The starting design is a 116-residue nanobody that sits against a mostly helical surface of an ester cyclase from Bacteroidota, whose sequence here may be a single domain.

Target: MDIASLNKTVVKRFNSAFMEKADLKVLPEIVADDFINHTAAKMVSSDVAGLIRFIEILHGGFSEIKVDIHEMIAEGDLVATRKTIHAVHTGMIFGHAPTGKAVTFSVMDFVKLRGGKYIAHWGQNNVMEVIGQL

Starting design: QVQLQESGGGLVQPGGSLRLSCAASGDISSILSMGWYRQSPGKQRELVATIISGGGTDHVYSVKGRFTISRENAKNAWYLQMNSLKPEDTGVYYCHAFLEDKSTSWGQGTQVTVSS

Computed backbone of the complex, before any changes:
């Protein structure tokens, strides 16, 4: 299995274990200690602790989280993903009491990997816009 | 459900140290991670340090190198060691638990004031 295929497998695992299930124990296995999210939201830090805070916020406000990966392209040490995240608004988030509404977040991101672990992330998404319309 | 109680806050001079404690009770086995957050006046709560436990290994993530989270299993307690304190570290410090059912618990907070 070439490096591009191995890196795609890590990104799939990040989305299925971390994003969908909030399995925090996966982080030491697939995210490097020196990881930097270059596009981190203002409310979280840019490091691994910021990832942990983000997932706590996401899973605190939303349930039935599923990630649908539409495209995944790898070249060298980079993986680019276009995905949607589907969820149901079942908890308090940023002052919004649960509405029970189904939501969809659109995400495009790049990750850089070293030795099968995330070291950098850049992304664009509409998460805050969708939350603001609850 | 998990209940959290912080202690150890107070007034300290710049350069000093404090050790905050978080005592947990209730369904301790449901805790996936413990974290310390702080809130400065007029600002949002920010994560300071977190510890993930499981599989017999603890993984510690600190946002600030002067601060270290640790845990004492025998007492169901977690600690934040804060060294080389600066006036910008002033704020209310909260213990926070993330649970298996994806809910969270917060303590009441403890005030830390760093001033000369």
């Amino acid at each position: 299995m070439d490096i591009a295929s191995l890196n795609k497998t890590v990104v799939k695992r990040f989305n299925s274990a971390f994003m969908e299930k909030a399995d925090l124990k996966v982080l030491p296995e697939i995210v490097a200690d020196d990881f930097i999210n270059h596009t981190a939201a203002k409310m979280v830090s840019s490091d691994v602790a910021g990832l942990i805070r983000f997932i706590e916020i996401l899973h605190g406000g939303f349930s039935e989280i599923k990630v649908d990966i539409h495209e995944m392209i790898a070249e060298g040490d980079l993986v680019a993903t276009r995905k949607t995240i589907h969820a149901v608004h079942t908890g308090m988030i940023f002052g919004h009491a649960p509405t029970g509404k189904a939501v969809t977040f659109s995400v495009m991101d790049f990750v850089k990997l070293r030795g099968g672990k995330y070291i950098a992330h850049w992304g664009q998404n509409n998460v805050m816009e969708v939350i603001g319309q609850l | 459900q998990v209940q959290l109680q912080e202690s150890g806050g107070g007034l300290v001079q710049p350069g000093g140290s404090l050790r905050l404690s978080c005592a947990a009770s209730g369904d301790i086995s449901s805790i996936l991670s413990m974290g310390w957050y702080r809130q400065s006046p007029g600002k949002q709560r920010e994560l300071v340090a977190t510890i993930i436990s499981g599989g017999g290994t603890d993984h510690v993530y600190s946002v600030k190198g002067r601060f270290t989270i640790s845990r004492e299993n025998a007492k169901n307690a977690w600690y934040l060691q804060m060294n080389s304190l600066k006036p910008e570290d002033t704020g209310v410090y909260y213990c926070h638990a993330f649970l298996e059912d994806k809910s969270t618990s917060w303590g009441q907070g403890t005030q830390v004031t760093v001033s000369s």

Numbering is sequential along each chain rather than by an antibody scheme. All structures and binding outcomes here are computed, and none is measured.

In CDR1, binder S33 hydrogen-bonds to target E56. In CDR2, binder I52 lies against target L24 and I52, and binder H59 against target P28. From CDR3, F98 meets target E56, and K102 meets target A22 and H59. The framework also takes part, with Y37 on target R53, L47 on target A49, Y61 on target V48 and I52, and V63 on target S45.

Each candidate changes the binder and is compared with its parent, the best design up to that point.

## Candidate 1

Against the starting design, S53->T + D58->Y is predicted to bind better. Neither original CDR2 residue has a lasting contact. T53 now grazes target K25, while Y58 covers target V48, A49 and I52. Binder T50 also reaches target I52, and binder H59 and Y61 give up their original contacts. An aromatic ring plausibly suits this nonpolar patch better than a carboxylate, although the pair does not separate the two changes. Both carry forward.

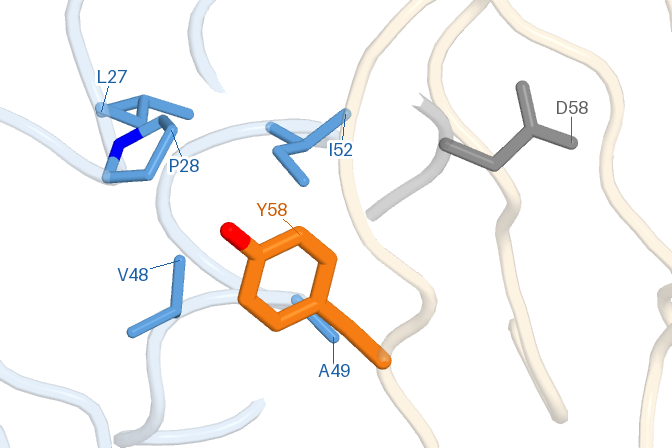
D58->Y near target V48, A49 and I52, with the old binder laid onto the new pose; the old side chain is gray, the new one orange and target residues blue. Throughout, dashed lines are the polar contacts of just the one model drawn; a bond that most other predictions lack is treated as absent in the text.

## Candidate 2

The predicted effect of Y58->D + K102->R on binding is negative. Restoring aspartate uncovers the nonpolar patch, and the pose shifts, with binder H59 and Y61 resuming their starting contacts and F98 losing one with target A22. R102 stays against target A22 and H59 and adds a hydrogen bond to the backbone of target K21. Losing the ring may outweigh that bond. The parent stays.

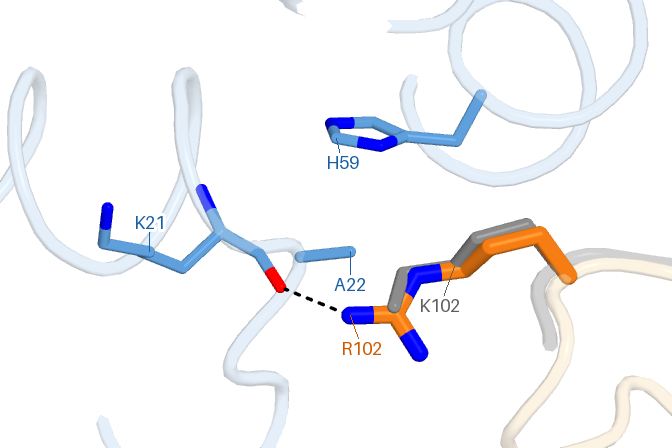
K102->R beside target K21, A22 and H59.

## Candidate 3

Predicted affinity for the T53->E + F98->E variant drops sharply. No reliable pose emerges, so only the parent's contacts can guide interpretation. There, T53 brushes target K25 and F98 rests on target A22 and E56. Glutamate at 98 would replace a ring with a negative charge beside E56, a possible source of repulsion. Neither change is kept.

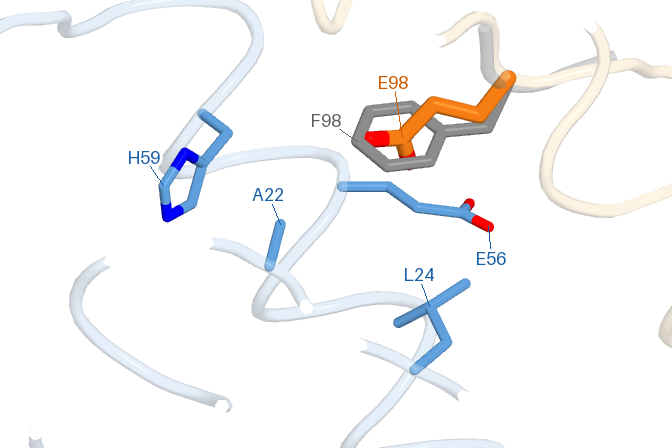
F98->E near target A22, L24, E56 and H59, with the variant laid onto the parent's pose.

## Candidate 4

I52->L + T53->K is probably a much worse binder, according to the prediction. The complex cannot be placed with confidence. In the parent, binder I52 fits against target L24 and I52, and leucine keeps the nonpolar character but moves the branch point. Lysine at 53 would bring a positive charge near target K25. Either could be responsible, and the parent stands.

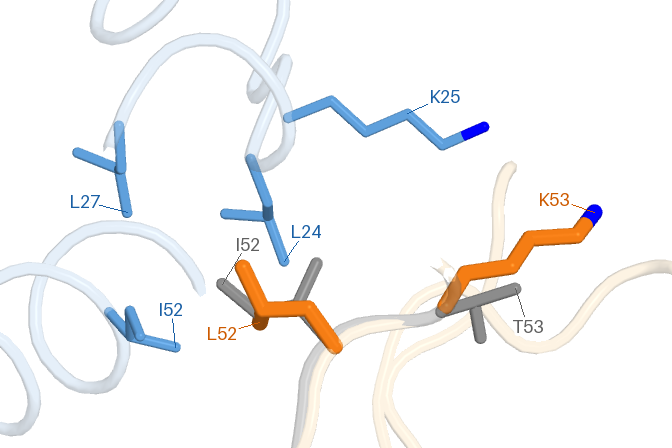
I52->L + T53->K near target L24, K25, L27 and I52, with the variant laid onto the parent's pose.

## Candidate 5

With Y58->Q, the binder likely ranks far below the parent in predicted binding. Its pose is unresolved. Glutamine is polar and flexible and lacks the broad face that tyrosine lays over target V48, A49 and I52. This single change supports the inference that the ring matters, in line with the return to aspartate in candidate 2. Y58 remains.

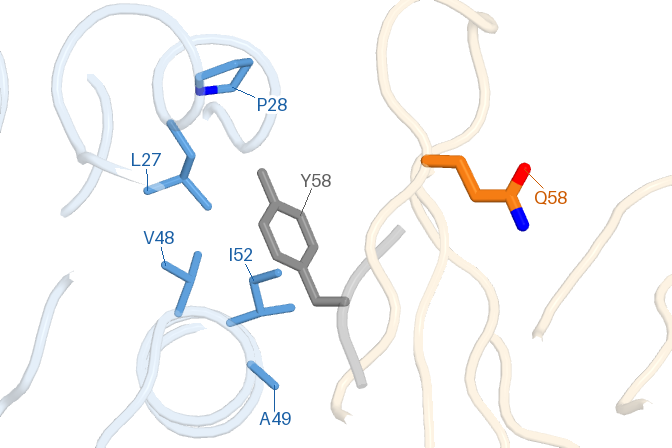
Y58->Q near target V48, A49 and I52, with the variant laid onto the parent's pose.

## Candidate 6

Compared with the parent, G55->V + K102->H is predicted to bind better. G55 has no stable contact, whereas valine offers a nonpolar surface to target K25 and P28. H102 gives up lysine's contact with target A22 but both rests against and hydrogen-bonds to target H59. Binder Y61 gains a hydrogen bond to the backbone of target F35 and a contact with target D47. Either change may contribute, and both enter the new parent.

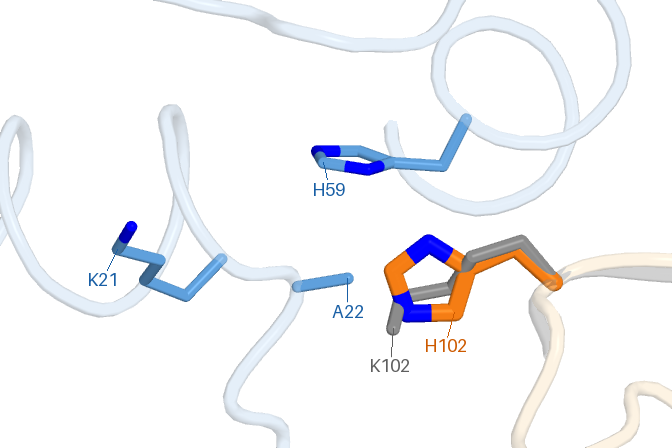
K102->H beside target K21, A22 and H59.

## Candidate 7

The computed effect of T50->N + G54->L on binding is strongly negative. The variant has no dependable pose. In the parent, T50 lies against target I52 and G54 just reaches target K25. Asparagine removes threonine's methyl group from a nonpolar neighbor, while leucine may crowd or strain the CDR2 turn. Both are discarded.

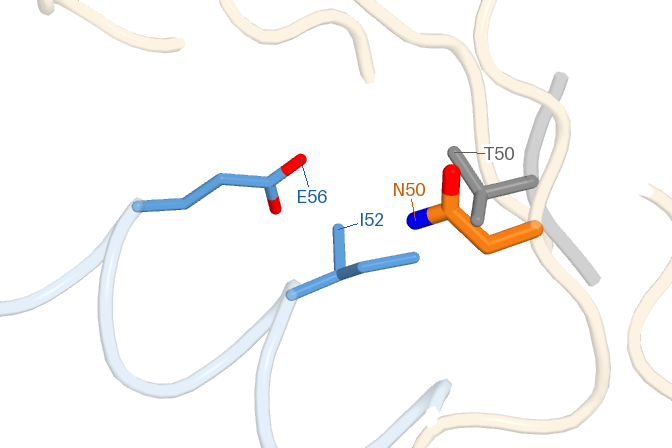
T50->N near target I52 and E56.

## Candidate 8

Predicted affinity for the H102->N variant falls steeply. No credible placement is found. Asparagine can form hydrogen bonds, but it is smaller than histidine and has no ring to set against target H59. Since lysine and arginine also reach that residue, sufficient reach and contact surface may matter more than hydrogen bonding alone. H102 is retained.

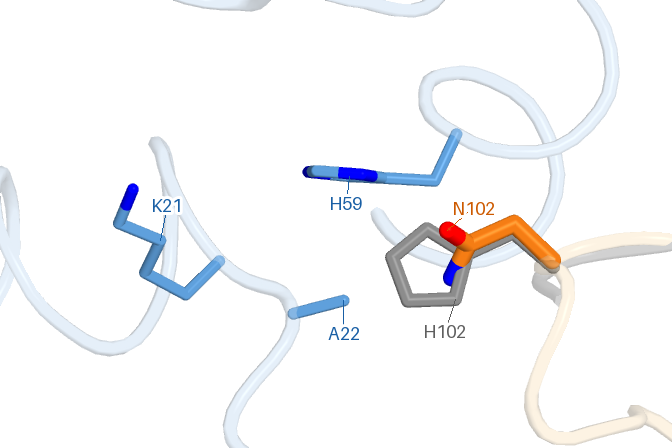
H102->N near target K21, A22 and H59, with the variant laid onto the parent's pose.

## Candidate 9

The prediction marks S33->K + H59->L as a probable large loss in binding. The pose is uncertain. In the parent, S33 hydrogen-bonds to target E56, and binder H59 only skims target D47 and A49. Lysine complements E56 in charge but may be too long for a place filled by serine. Its share of the loss cannot be separated from leucine's, and the parent stays.

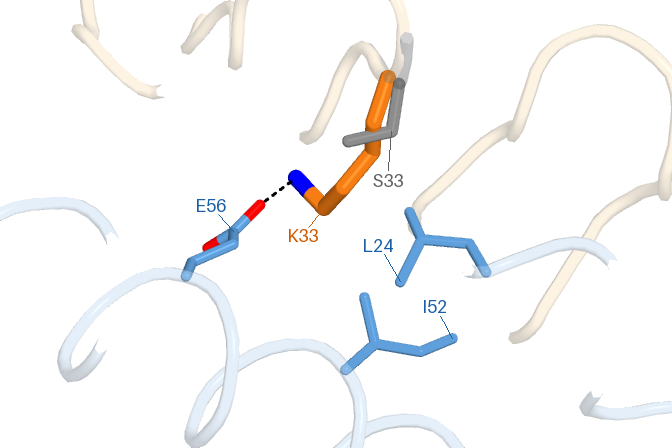
S33->K near target L24, I52 and E56.

## Candidate 10

With I52->R, the binder is expected to rank far below the parent. No convincing complex forms in the model. The change puts a long, charged side chain where isoleucine meets target L24 and I52, and these nonpolar residues probably accommodate it poorly. Binder I52 remains.

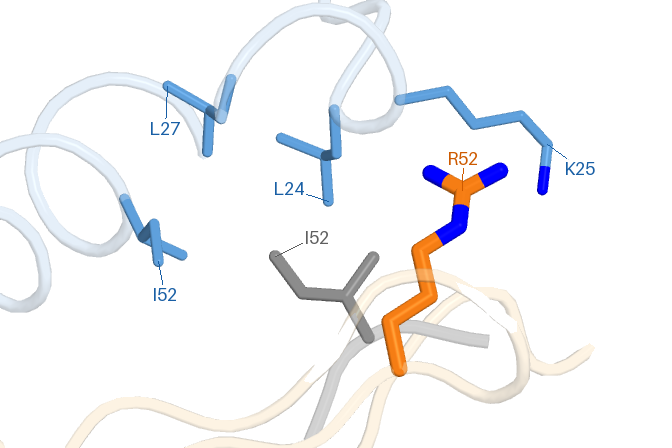
I52->R near target L24, K25, L27 and I52, with the variant laid onto the parent's pose.

## Candidate 11

Relative to the parent, G54->S + F98->Y is predicted to bind much worse. The binder adopts a different pose. S54 loses glycine's light touch on target K25, and Y98 lies against target R53 and E56, whereas F98 meets A22, E56 and H59. Each change adds a hydroxyl, and either the CDR2 turn or the space around the ring may tolerate it poorly. Neither carries forward.

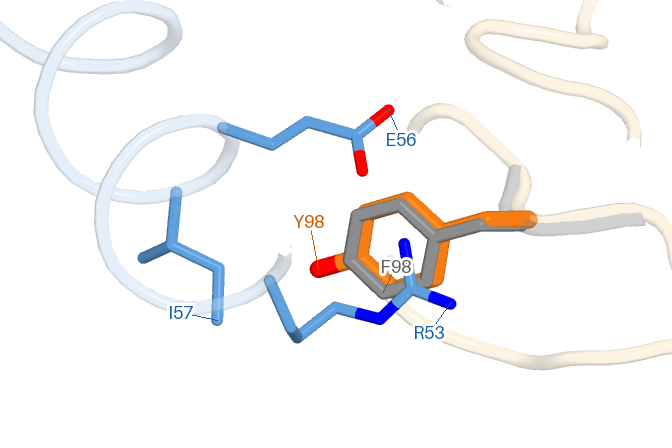
F98->Y near target R53, E56 and I57, with the old binder laid onto the new pose.

## Candidate 12

The modelled effect of L32->K + S33->T on binding is positive. L32 has no persistent contact, but K32 hydrogen-bonds to the backbone of target A22. T33 preserves serine's bond to target E56 while adding a methyl group. The new bond is a plausible source of the gain, though the pair leaves this unproven. Both CDR1 changes join the parent.

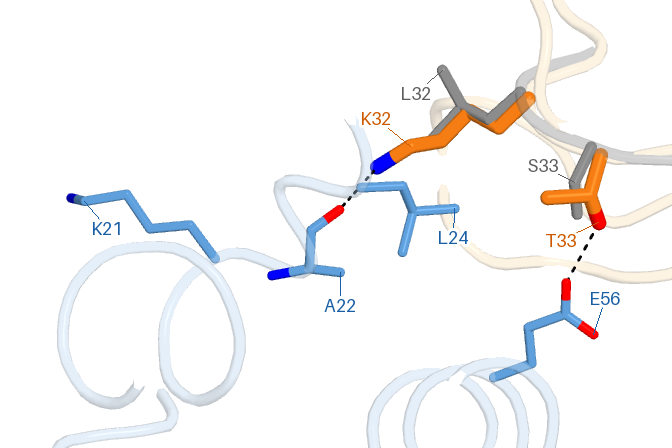
L32->K + S33->T near target K21, A22, L24 and E56.

## Candidate 13

Predicted affinity for the T57->A variant goes up. Neither residue holds a contact with the target, and binder Y61 loses its bond to the backbone of target F35 and its side-on contact with target D47. The contacts do not explain the gain, which could reflect an indirect effect on CDR2. A57 carries forward.

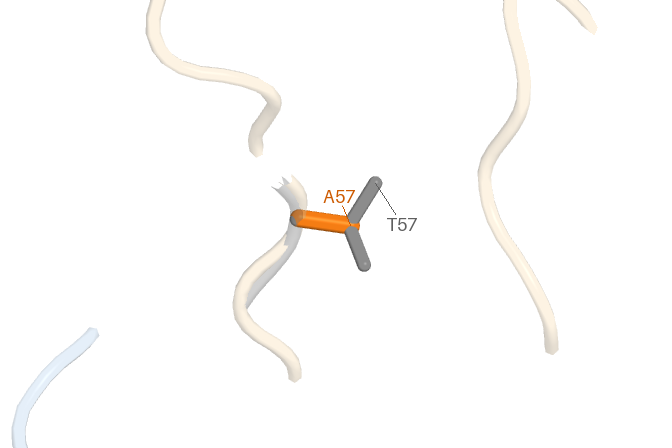
T57->A, with no target residue close enough to be drawn.

## Candidate 14

T33->V + H102->R is modelled as probably a worse binder. Valine resembles threonine in shape and still touches target E56, but cannot hydrogen-bond to it. R102 keeps the contact with target H59, reaches target S63 and bonds to the backbone of target F62. Binder T50, V60 and Y61 gain contacts, while T53 loses a backbone hydrogen bond that the parent makes to target K25. The lost bonds may outweigh the wider footprint. The parent stays.

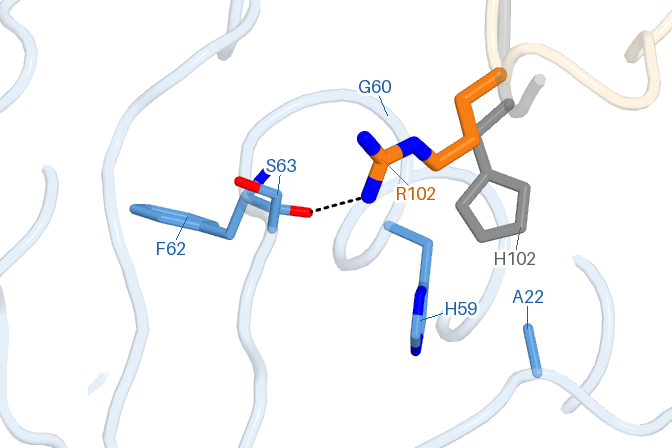
H102->R near target H59, F62 and S63.

## Candidate 15

With I52->M, the binder likely ranks far below the parent in computed binding. Methionine keeps the contacts with target L24 and I52 and extends to target L27. Binder Y61 regains its contacts with target F35 and D47, but the T53 backbone bond to target K25 disappears. The longer side chain may disturb the seating of CDR2. Together with the leucine and arginine variants, this suggests that the site needs isoleucine's shape as well as its nonpolar character. I52 is kept.

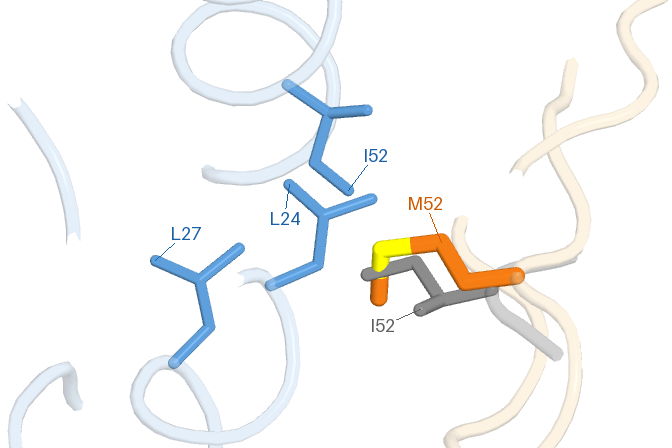
I52->M against target L24, L27 and I52.

## Candidate 16

Set against the parent, T33->I + G54->S is predicted to bind much worse. I33 touches target I52, R53 and E56 but loses the hydrogen bond to E56, and S54 again leaves target K25. The pose shifts. Binder K32 and I52 now meet target E56 and V55 meets target A22, but K32 loses its bond to A22 and Y37 loses its bond and contact with target R53. Both changes echo earlier losing pairs, so either may be at fault. Neither is kept.

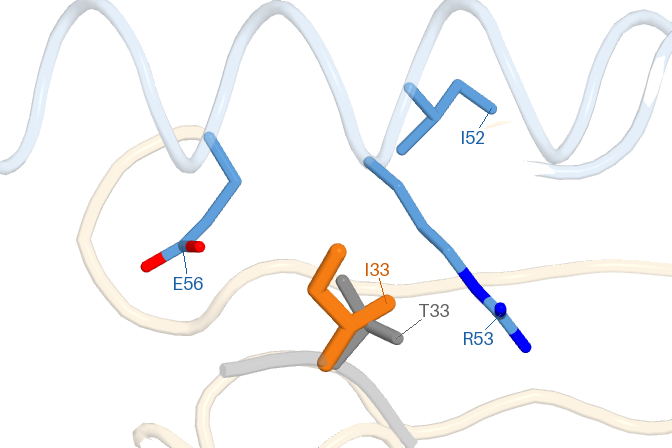
T33->I near target I52, R53 and E56, with the old binder laid onto the new pose.

## Candidate 17

The expected effect of K32->F + T33->E on binding is strongly negative. The model settles on no trustworthy pose. Phenylalanine cannot supply lysine's side-chain hydrogen bond to the backbone of target A22, and glutamate would face the like charge of target E56. Both CDR1 bonds are therefore probably disrupted, and the parent stands.

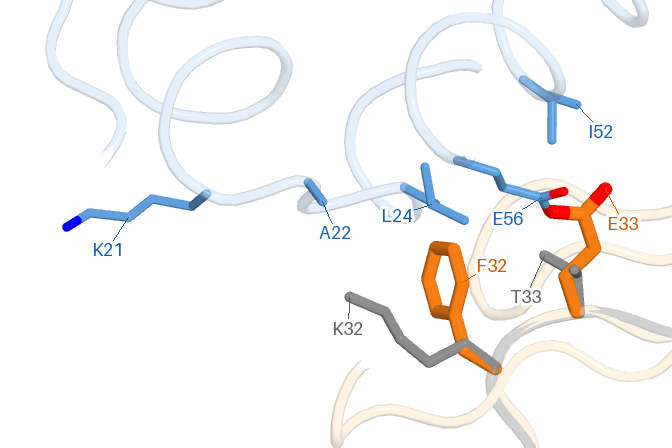
K32->F + T33->E near target A22, L24 and E56, with the variant laid onto the parent's pose.

## The resulting design and what the target favors

Candidate 13 is the best design overall. It carries L32->K + S33->T + S53->T + G55->V + T57->A + D58->Y + K102->H, is predicted to bind far better than the start, and has a confidently modelled interface.

Final design: QVQLQESGGGLVQPGGSLRLSCAASGDISSIKTMGWYRQSPGKQRELVATIITGVGAYHVYSVKGRFTISRENAKNAWYLQMNSLKPEDTGVYYCHAFLEDHSTSWGQGTQVTVSS

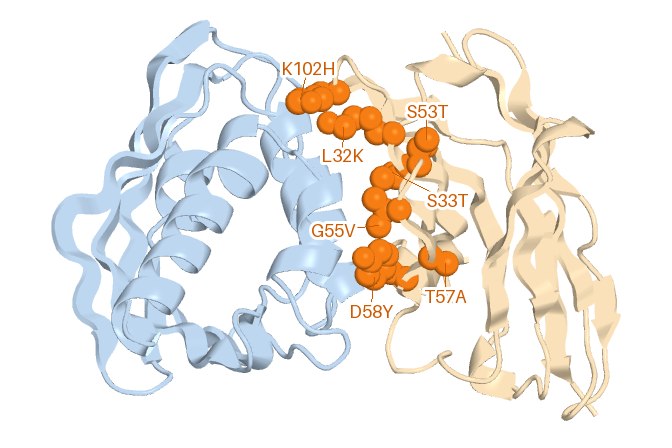
The whole final complex, with the target pale blue, the binder pale orange and side chains that differ from the start as orange spheres.

The predictions favor a closely fitted, nonpolar CDR2 surface. Binder Y58 supplies a ring over target V48, A49 and I52, and binder I52 a compact, branched side chain against target L24 and I52. T50 and V55 extend this surface to target I52 and to K25 and P28, respectively. In CDR3, F98 rests on target E56, and H102 on target H59, although its hydrogen bond does not persist in the final model.

Around this core, the predictions favor well-placed hydrogen bonds: a small hydroxyl side chain at binder 33 for target E56, lysine at 32 for the backbone of target A22, and the T53 backbone for target K25. In the framework, Y37 bonds to target R53 and Y61 makes a backbone bond with target D47, while L47 and V60 touch target A49 and S45. Alanine is preferred to threonine at 57 for reasons the contacts leave open.

The clearest changes to avoid, each tested alone, are glutamine at binder 58, arginine or methionine at 52, and asparagine at 102. Evidence from paired changes also argues against replacing G54, removing the hydroxyl at 33, and placing acidic residues beside target E56. On this surface, the predictions favor preserving fit and key hydrogen bonds over simply adding contacts.